Target, an anti-sigma-factor antagonist from Halobacteria: MTAADPAITRVFDVLVARFPSQPTDQAVDELRAAVLAEIEESNPNGVVLDISGVNTLDSFFARVIAETAAMVELMGGTAIVAGMRPSVAITAAELGFDLGGVETARDTDHALSQLGVRAAEETRNE

Starting antibody Fv: VH: QVQLVQSGAEVKKPGASVKVSCKASGYKGPMPGYNWMRQAPGQGLEWMGWINQFIAYSTYADKFQGRVTFTLDTSISTAYMELSRLRSDDTAVYYCARYDYDEDDERRDYWGQGTLVTVSS VL: DVVMTQSPLSLPVTLGQPASISCRSSQSLDRNFFFKFLHWYLQKPGQSPQLLIYLAENKASGVPDRFSGSGSGTDFTLKISRVEAEDVGVYYCMQLRGTTSTFGQGTKLEIK

The predicted pose of the binder on its target:
Amino acid sequence: MTAADPAITRVFDVLVARFPSQPTDQAVDELRAAVLAEIEESNPNGVVLDISGVNTLDSFFARVIAETAAMVELMGGTAIVAGMRPSVAITAAELGFDLGGVETARDTDHALSQLGVRAAEETRNE
Amino acid sequence: QVQLVQSGAEVKKPGASVKVSCKASGYKGPMPGYNWMRQAPGQGLEWMGWINQFIAYSTYADKFQGRVTFTLDTSISTAYMELSRLRSDDTAVYYCARYDYDEDDERRDYWGQGTLVTVSS
Amino acid sequence: DVVMTQSPLSLPVTLGQPASISCRSSQSLDRNFFFKFLHWYLQKPGQSPQLLIYLAENKASGVPDRFSGSGSGTDFTLKISRVEAEDVGVYYCMQLRGTTSTFGQGTKLEIK
């Protein structure tokens, strides 16, 4: 991943990866690969997988999300899946999708708070 | 207009089997699967199980495990529920239900009209 | 299985007044998806059930704004801000925490 990739951004020492709405299997897999490459290059403390733009879920996409989160954990980071829509959550439960212990959050802002990222905290310590 | 139309009422003797059909009509787009419920006279709703159209996977409530089978005939948009070894306490109205989500991600449920199955000696 | 307990079982209400129905589960319905896996249904006299609320707080398509759901963990509430004649029927909560589902006993709402 480069700094110019609009789907992946950095907030302090956390990566935020935004999945596209109605993603193709290829687009999902490419984003997964880009996230993992960025983790190897920048060694972030956490990764937020923002799926707030996703409005459809199938078993492939669900598996890629879970596998990406698991790989982040294996590489020493903390993964949070954020912004899951109600329809996606029900479909994931029906398919037996289990995030394998990865944390979830209502939205990216809550995920960043769970990872301890606060601009006010860092400003106060400076 | 989306409708689920179920097969007609049936009278069965104890020990027999019944197969209720649920035909989807007027439906546009994908629907994940069918839920099956029943309601004994004067009683509440009871969930029997669910079948997923896309992965050929069924889940049954423990109470019905071994006696109920869900099947699909996707060529005619029809789901079936077969309950075997009927007892008098299986007398109930049986419902099928499906759901989808609209463009605004709001859930819509569609329920069949119900099928009365009466089990009497 | 997860046991669902509704209260009250009978709820007479004056037209235009609020109504509240409680549902308690034997296990937490919160999951790691941040959602509360509980639905609310209404069965009007002589009709098939219809979905009102899904995942504890989301109104189904076409459901009037006077219906709302709330709760977390094991305690959930359905509220009707102003009861109308068309709201008469039996209300059910249903859990879908795991791969199986369970209905509550039902709450019969009627106009007194």

The site comprises a largely nonpolar target helix, P86 to L95, and its flanking loops. Numbering is sequential along each chain, and residues without a chain label belong to the target. All structures and binding effects are computed, with no experimental measurement behind them. Each mutant is compared with the reference, the best design so far.

Light-chain F33 and F35 lie in CDR-L1, the first against M84, A92 and L99, the second against M84, R85, P86 and A89. What does light-chain F33T+F35M do?

Result: Predicted affinity decreases. No reliable pose emerges, but removing both rings plausibly costs nonpolar packing.

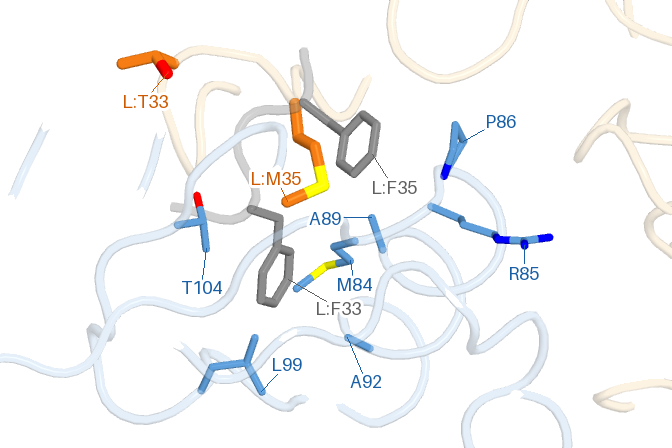
Light-chain F33T+F35M near M84, P86 and L99, with old side chains gray, new ones orange and target residues blue. Only one of the repeated predictions is pictured each time, with dashes for its possible hydrogen bonds; the text counts only contacts that most of the models share.

Heavy-chain Y101, in CDR-H3, rests on S87, while light-chain N32 grazes D98, L99, V102 and T104. How does heavy-chain Y101R + light-chain N32R fare?

Result: The pair is predicted to weaken binding. Its placement is uncertain, so contacts cannot explain why.

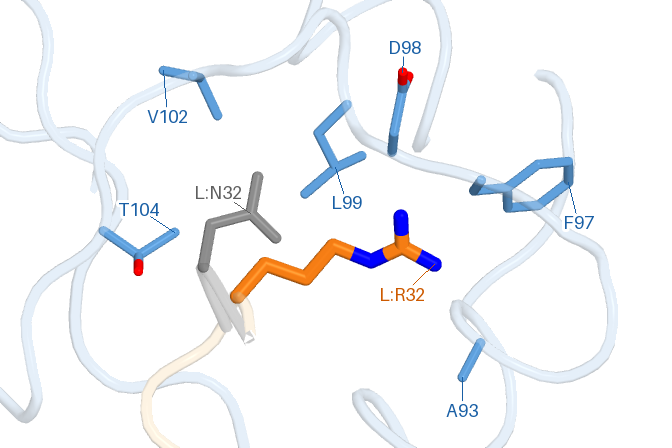
Light-chain N32R near D98, L99 and V102.

Light-chain F37 touches A93, and light-chain N32 skims the loop around D98. What follows from light-chain N32Y+F37P?

Result: Predicted affinity falls, with no dependable pose. Proline might distort CDR-L1, though neither substitution is tested alone.

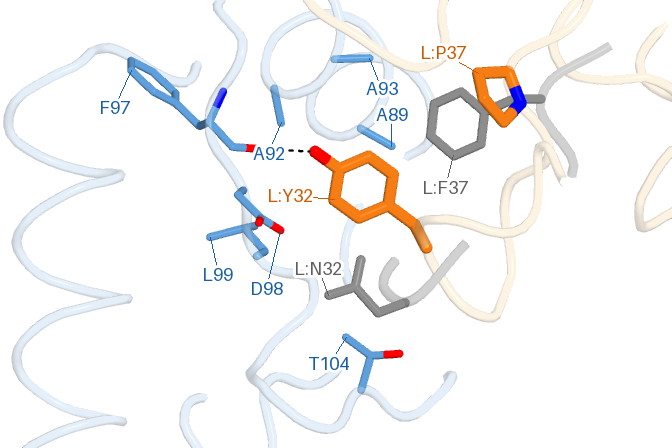
Light-chain N32Y+F37P near A93 and D98.

What about light-chain N32P+F35Y, replacing the asparagine near D98 and the ring against M84, R85, P86 and A89?

Result: Predicted affinity rises sharply, and this mutant becomes the reference. The proline meets D98, while the tyrosine keeps most of the ring's packing and hydrogen-bonds to the M84 backbone. A stiffer loop, the added hydroxyl or both could be responsible.

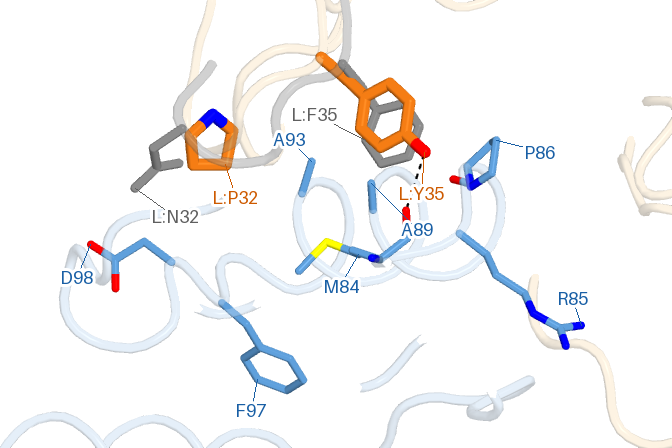
Light-chain N32P+F35Y near M84, P86 and D98.

Heavy-chain I55 brushes L95, light-chain L55 covers P86 and I90, and light-chain F33 now contacts M84, A89, A92, D98, L99 and T104. What does heavy-chain I55L + light-chain F33I+L55F do?

Result: Predicted affinity falls steeply, and the complex cannot be modelled confidently. Losing the well-surrounded CDR-L1 ring is one possible cause.

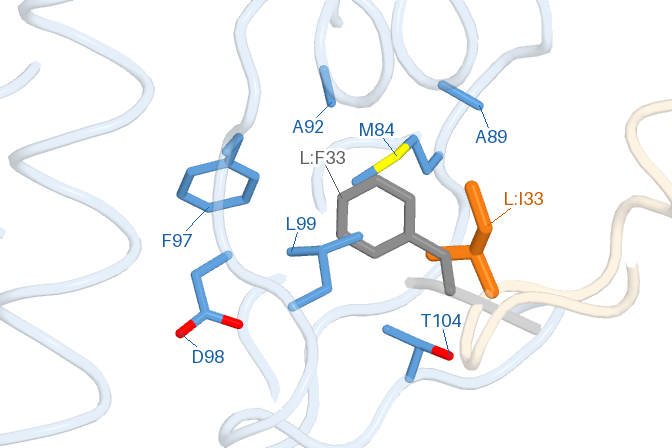
Light-chain F33I near M84, A92 and L99.

Heavy-chain N52, in CDR-H2, just reaches L95, and light-chain F33 sits among M84, A92 and L99. How does heavy-chain N52I + light-chain F33W compare?

Result: It is predicted to weaken binding greatly. Isoleucine packs against L95, and tryptophan adds A93 and F97 but loses A89. Light-chain P32 trades D98 for a backbone hydrogen bond to T104. The contacts offer no clear explanation, although the larger ring may displace the loop.

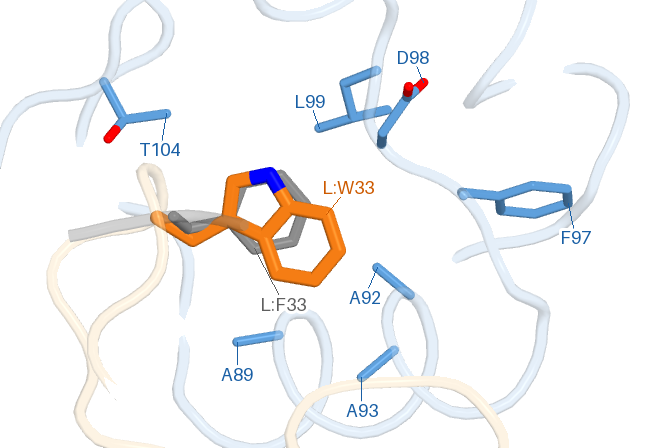
Light-chain F33W near A92, F97 and L99.

Heavy-chain K28, in CDR-H1, has no lasting target contact, and heavy-chain Y101 touches S87. What happens with heavy-chain K28I+Y101F?

Result: Predicted affinity increases, and both substitutions carry forward. Phenylalanine covers P86 as well as S87, heavy-chain M31 reaches S87, and heavy-chain Y99 reaches I90. Dropping the hydroxyl may improve the fit against the helix, though the isoleucine, still off the interface, could contribute indirectly.

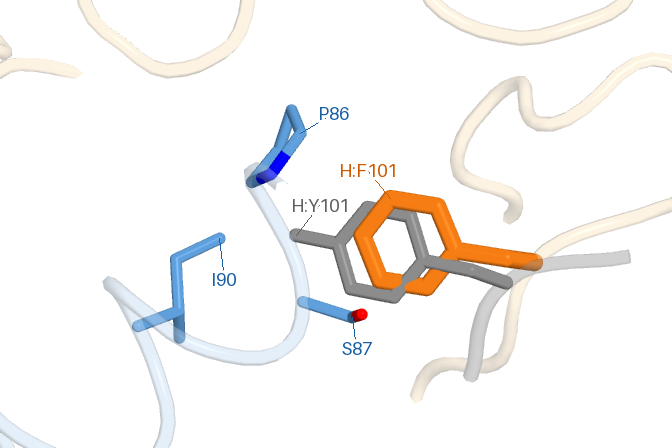
Heavy-chain Y101F near P86, S87 and I90.

Light-chain F33 occupies the patch around M84 and L99. Light-chain F34 lies along T104, A105 and R106, its backbone hydrogen-bonded to T104. What does light-chain F33L+F34T do?

Result: Predicted affinity decreases. Leucine retains M84, A92 and L99, but threonine makes only glancing contact, without the hydrogen bond, and light-chain P32 leaves D98. The smaller side chains probably cover this surface less well.

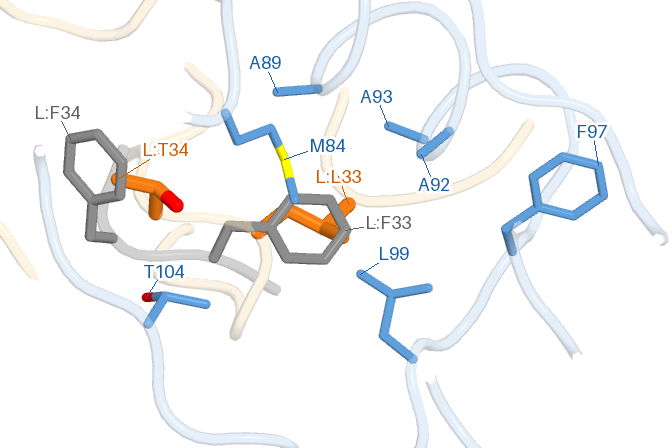
Light-chain F33L+F34T near M84, L99 and T104.

Light-chain F37 contacts A89 and A93. In CDR-L3, light-chain L96 meets I90, and light-chain T99 skims A93 through G96. What follows from light-chain F37I+L96I+T99G?

Result: The mutant is predicted to strengthen binding and becomes the reference. Light-chain I37 keeps both alanines, light-chain I96 moves to A93 and E94, and glycine forms a backbone-to-backbone hydrogen bond with A93. Heavy-chain P32 gains T91 and light-chain R31 bonds to the G101 and V102 backbones, while light-chain F33 loses A89, D98 and T104. Less bulk may let the helix settle closer.

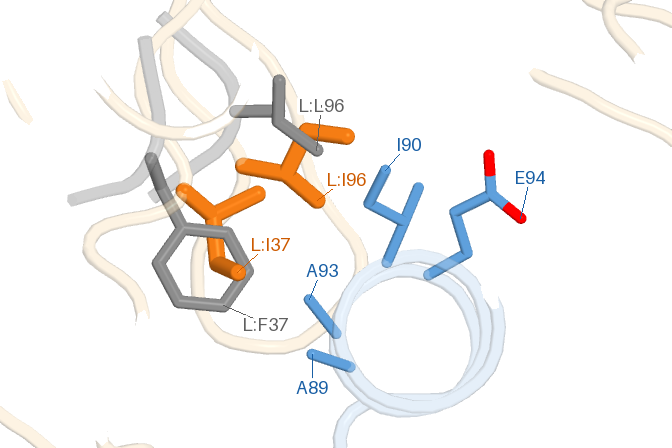
Light-chain F37I+L96I near A89, I90, A93 and E94.

Light-chain P32 touches D98, and light-chain G99 bonds to the A93 backbone. How does light-chain P32A+G99Y fare?

Result: Predicted affinity falls sharply. Alanine loses contact, and tyrosine lies against L95 and G96 without the A93 bond. Light-chain Y35 regains contacts with M84 and R85, but heavy-chain P32 loses T91 and light-chain R31 loses its backbone bonds, suggesting a shifted fit.

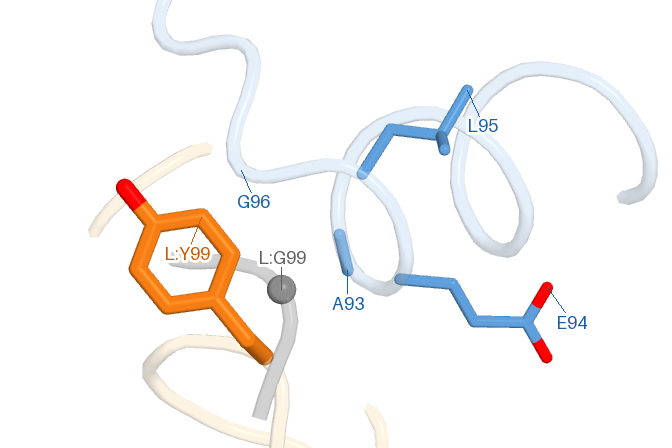
Light-chain G99Y near A93, L95 and G96.

What about light-chain F33M+G99R, replacing the ring on M84, A92, A93 and L99 and the glycine bonded to A93?

Result: Predicted affinity decreases greatly. Methionine keeps only M84. Arginine preserves the A93 bond, adds one to the L95 backbone and touches G96, yet the surrounding contacts rearrange as in the previous mutant. A side chain replacing glycine may shift the fit, compounding the lost ring.

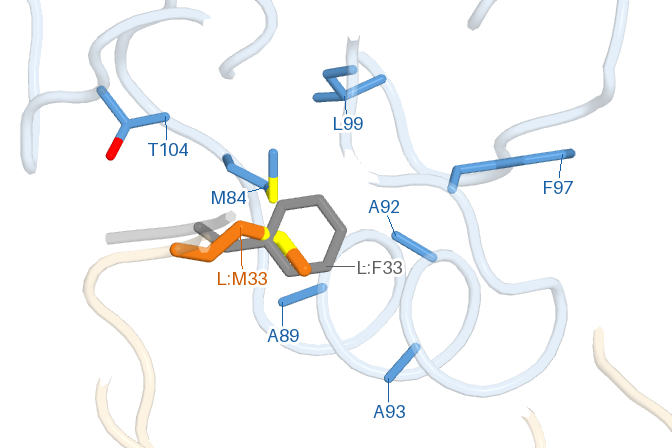
Light-chain F33M near M84, A92 and L99.

Heavy-chain P32 rests on T91, light-chain Y35 covers P86 and A89, and light-chain G99 bonds to A93. What does heavy-chain P32W + light-chain Y35N+G99K do?

Result: It is predicted to weaken binding severely. Without a trustworthy pose, crowding and lost aromatic packing remain conjectures.

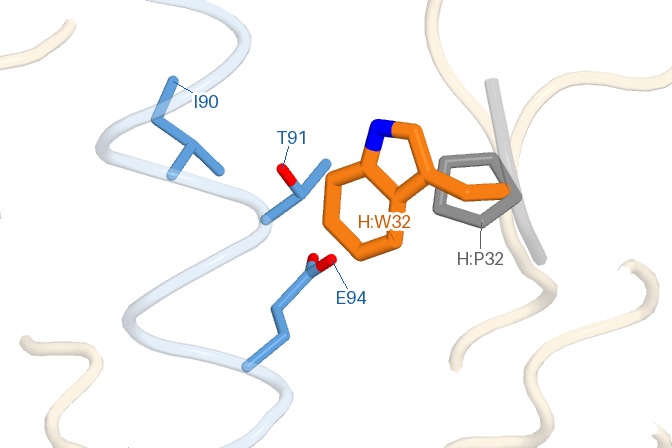
Heavy-chain P32W, laid onto the reference pose, near I90, T91 and E94.

Heavy-chain T59 grazes E94, while light-chain Y35 spans P86 and A89. How does heavy-chain T59R + light-chain Y35L compare?

Result: Predicted affinity falls. Arginine finds no stable partner despite the nearby acid, and leucine holds only A89. Contacts with T91 and V102 also disappear. A ring probably covers P86 better.

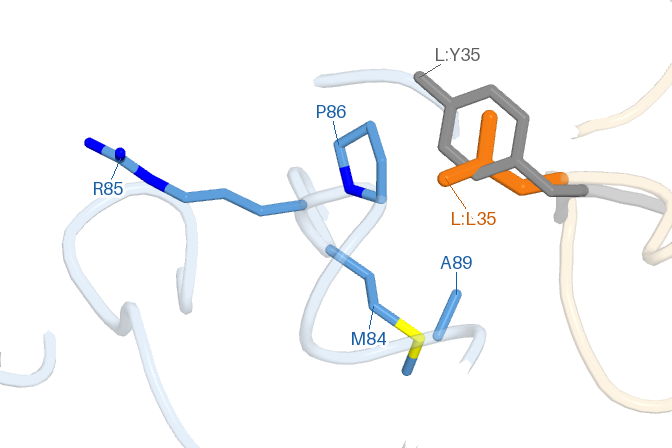
Light-chain Y35L near P86 and A89.

Heavy-chain M31 touches S87, and heavy-chain Y99 lies against I90 and E94, hydrogen-bonding to the latter. What happens with heavy-chain M31D+Y99P?

Result: Predicted affinity decreases. Neither new residue holds the target, and contacts elsewhere with A89, T91 and V102 lapse. Proline cannot donate the tyrosine's hydrogen bond, which may explain part of the loss.

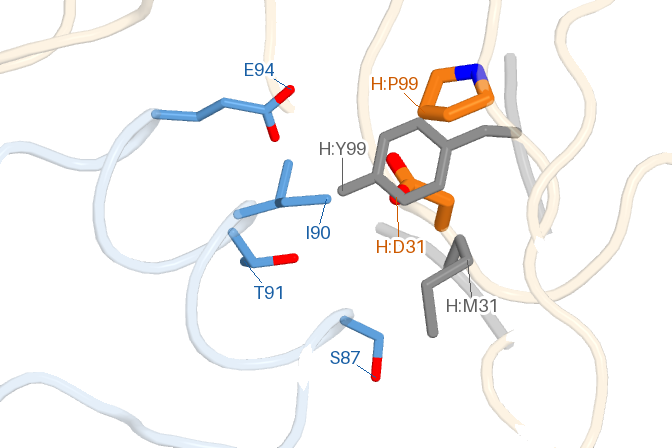
Heavy-chain M31D+Y99P near S87, I90 and E94.

Heavy-chain W50 covers E94 and L95 and bonds to the E94 backbone. Light-chain F34 lines T104 through R106, and light-chain I96 meets A93 and E94. What does heavy-chain W50K + light-chain F34Y+I96K do?

Result: Predicted affinity falls steeply, leaving no credible pose. Lysines might seem suited to E94, but their charge may not repay the nonpolar packing removed.

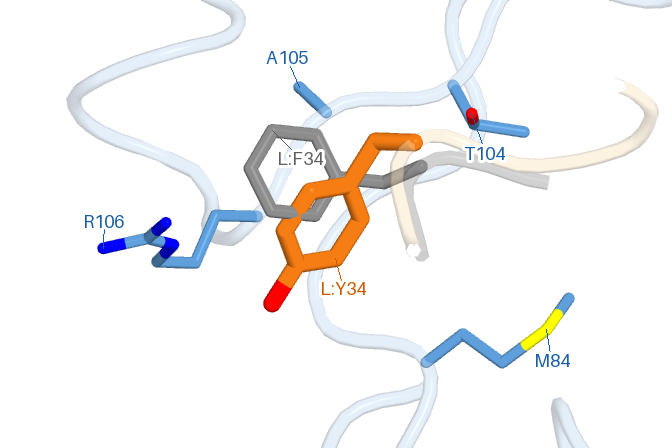
Light-chain F34Y near T104, A105 and R106.

Heavy-chain Y99 engages I90 and E94, and light-chain F34 engages T104, A105 and R106. What follows from heavy-chain Y99M + light-chain F34G?

Result: The pair is predicted to weaken binding. Methionine keeps I90 but loses E94, while glycine makes only a backbone hydrogen bond to R106. Light-chain R31 moves from G101 and V102 to A93 and F97. These new contacts apparently cannot replace those of the aromatics.

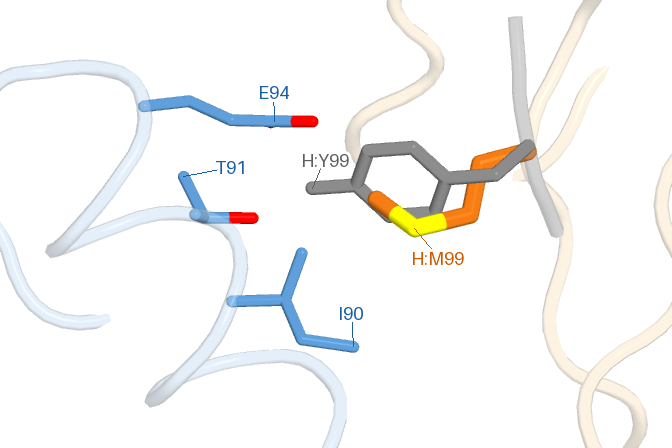
Heavy-chain Y99M near I90, T91 and E94.

The best design overall carries heavy-chain K28I+Y101F and light-chain N32P+F35Y+F37I+L96I+T99G, with a confidently modelled interface and much higher predicted affinity than the start.

Its sequence: VH: QVQLVQSGAEVKKPGASVKVSCKASGYIGPMPGYNWMRQAPGQGLEWMGWINQFIAYSTYADKFQGRVTFTLDTSISTAYMELSRLRSDDTAVYYCARYDFDEDDERRDYWGQGTLVTVSS VL: DVVMTQSPLSLPVTLGQPASISCRSSQSLDRPFFYKILHWYLQKPGQSPQLLIYLAENKASGVPDRFSGSGSGTDFTLKISRVEAEDVGVYYCMQIRGGTSTFGQGTKLEIK

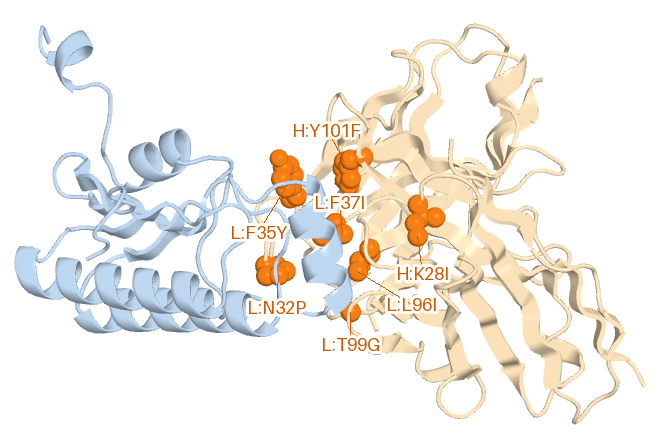
The final complex, with the target pale blue, the binder pale orange and substituted side chains as orange spheres.

The predictions favor nonpolar coverage of the helix and hydrogen bonds to the target's backbone. In CDR-L1, that means aromatic light-chain F33, F34 and Y35, with light-chain P32 against D98 and light-chain R31 reaching G101 and V102. Around A93, they favor aliphatic light-chain I37 and I96 and the minimal light-chain G99. Heavy-chain F101 covers P86 and S87, while heavy-chain W50 and Y99 offer E94 both rings and hydrogen bonds.

They disfavor resizing light-chain F33, removing its neighboring rings, adding bulk at light-chain G99, and exchanging packing residues for charged ones. Because every mutant combines substitutions, each single-position preference remains an inference.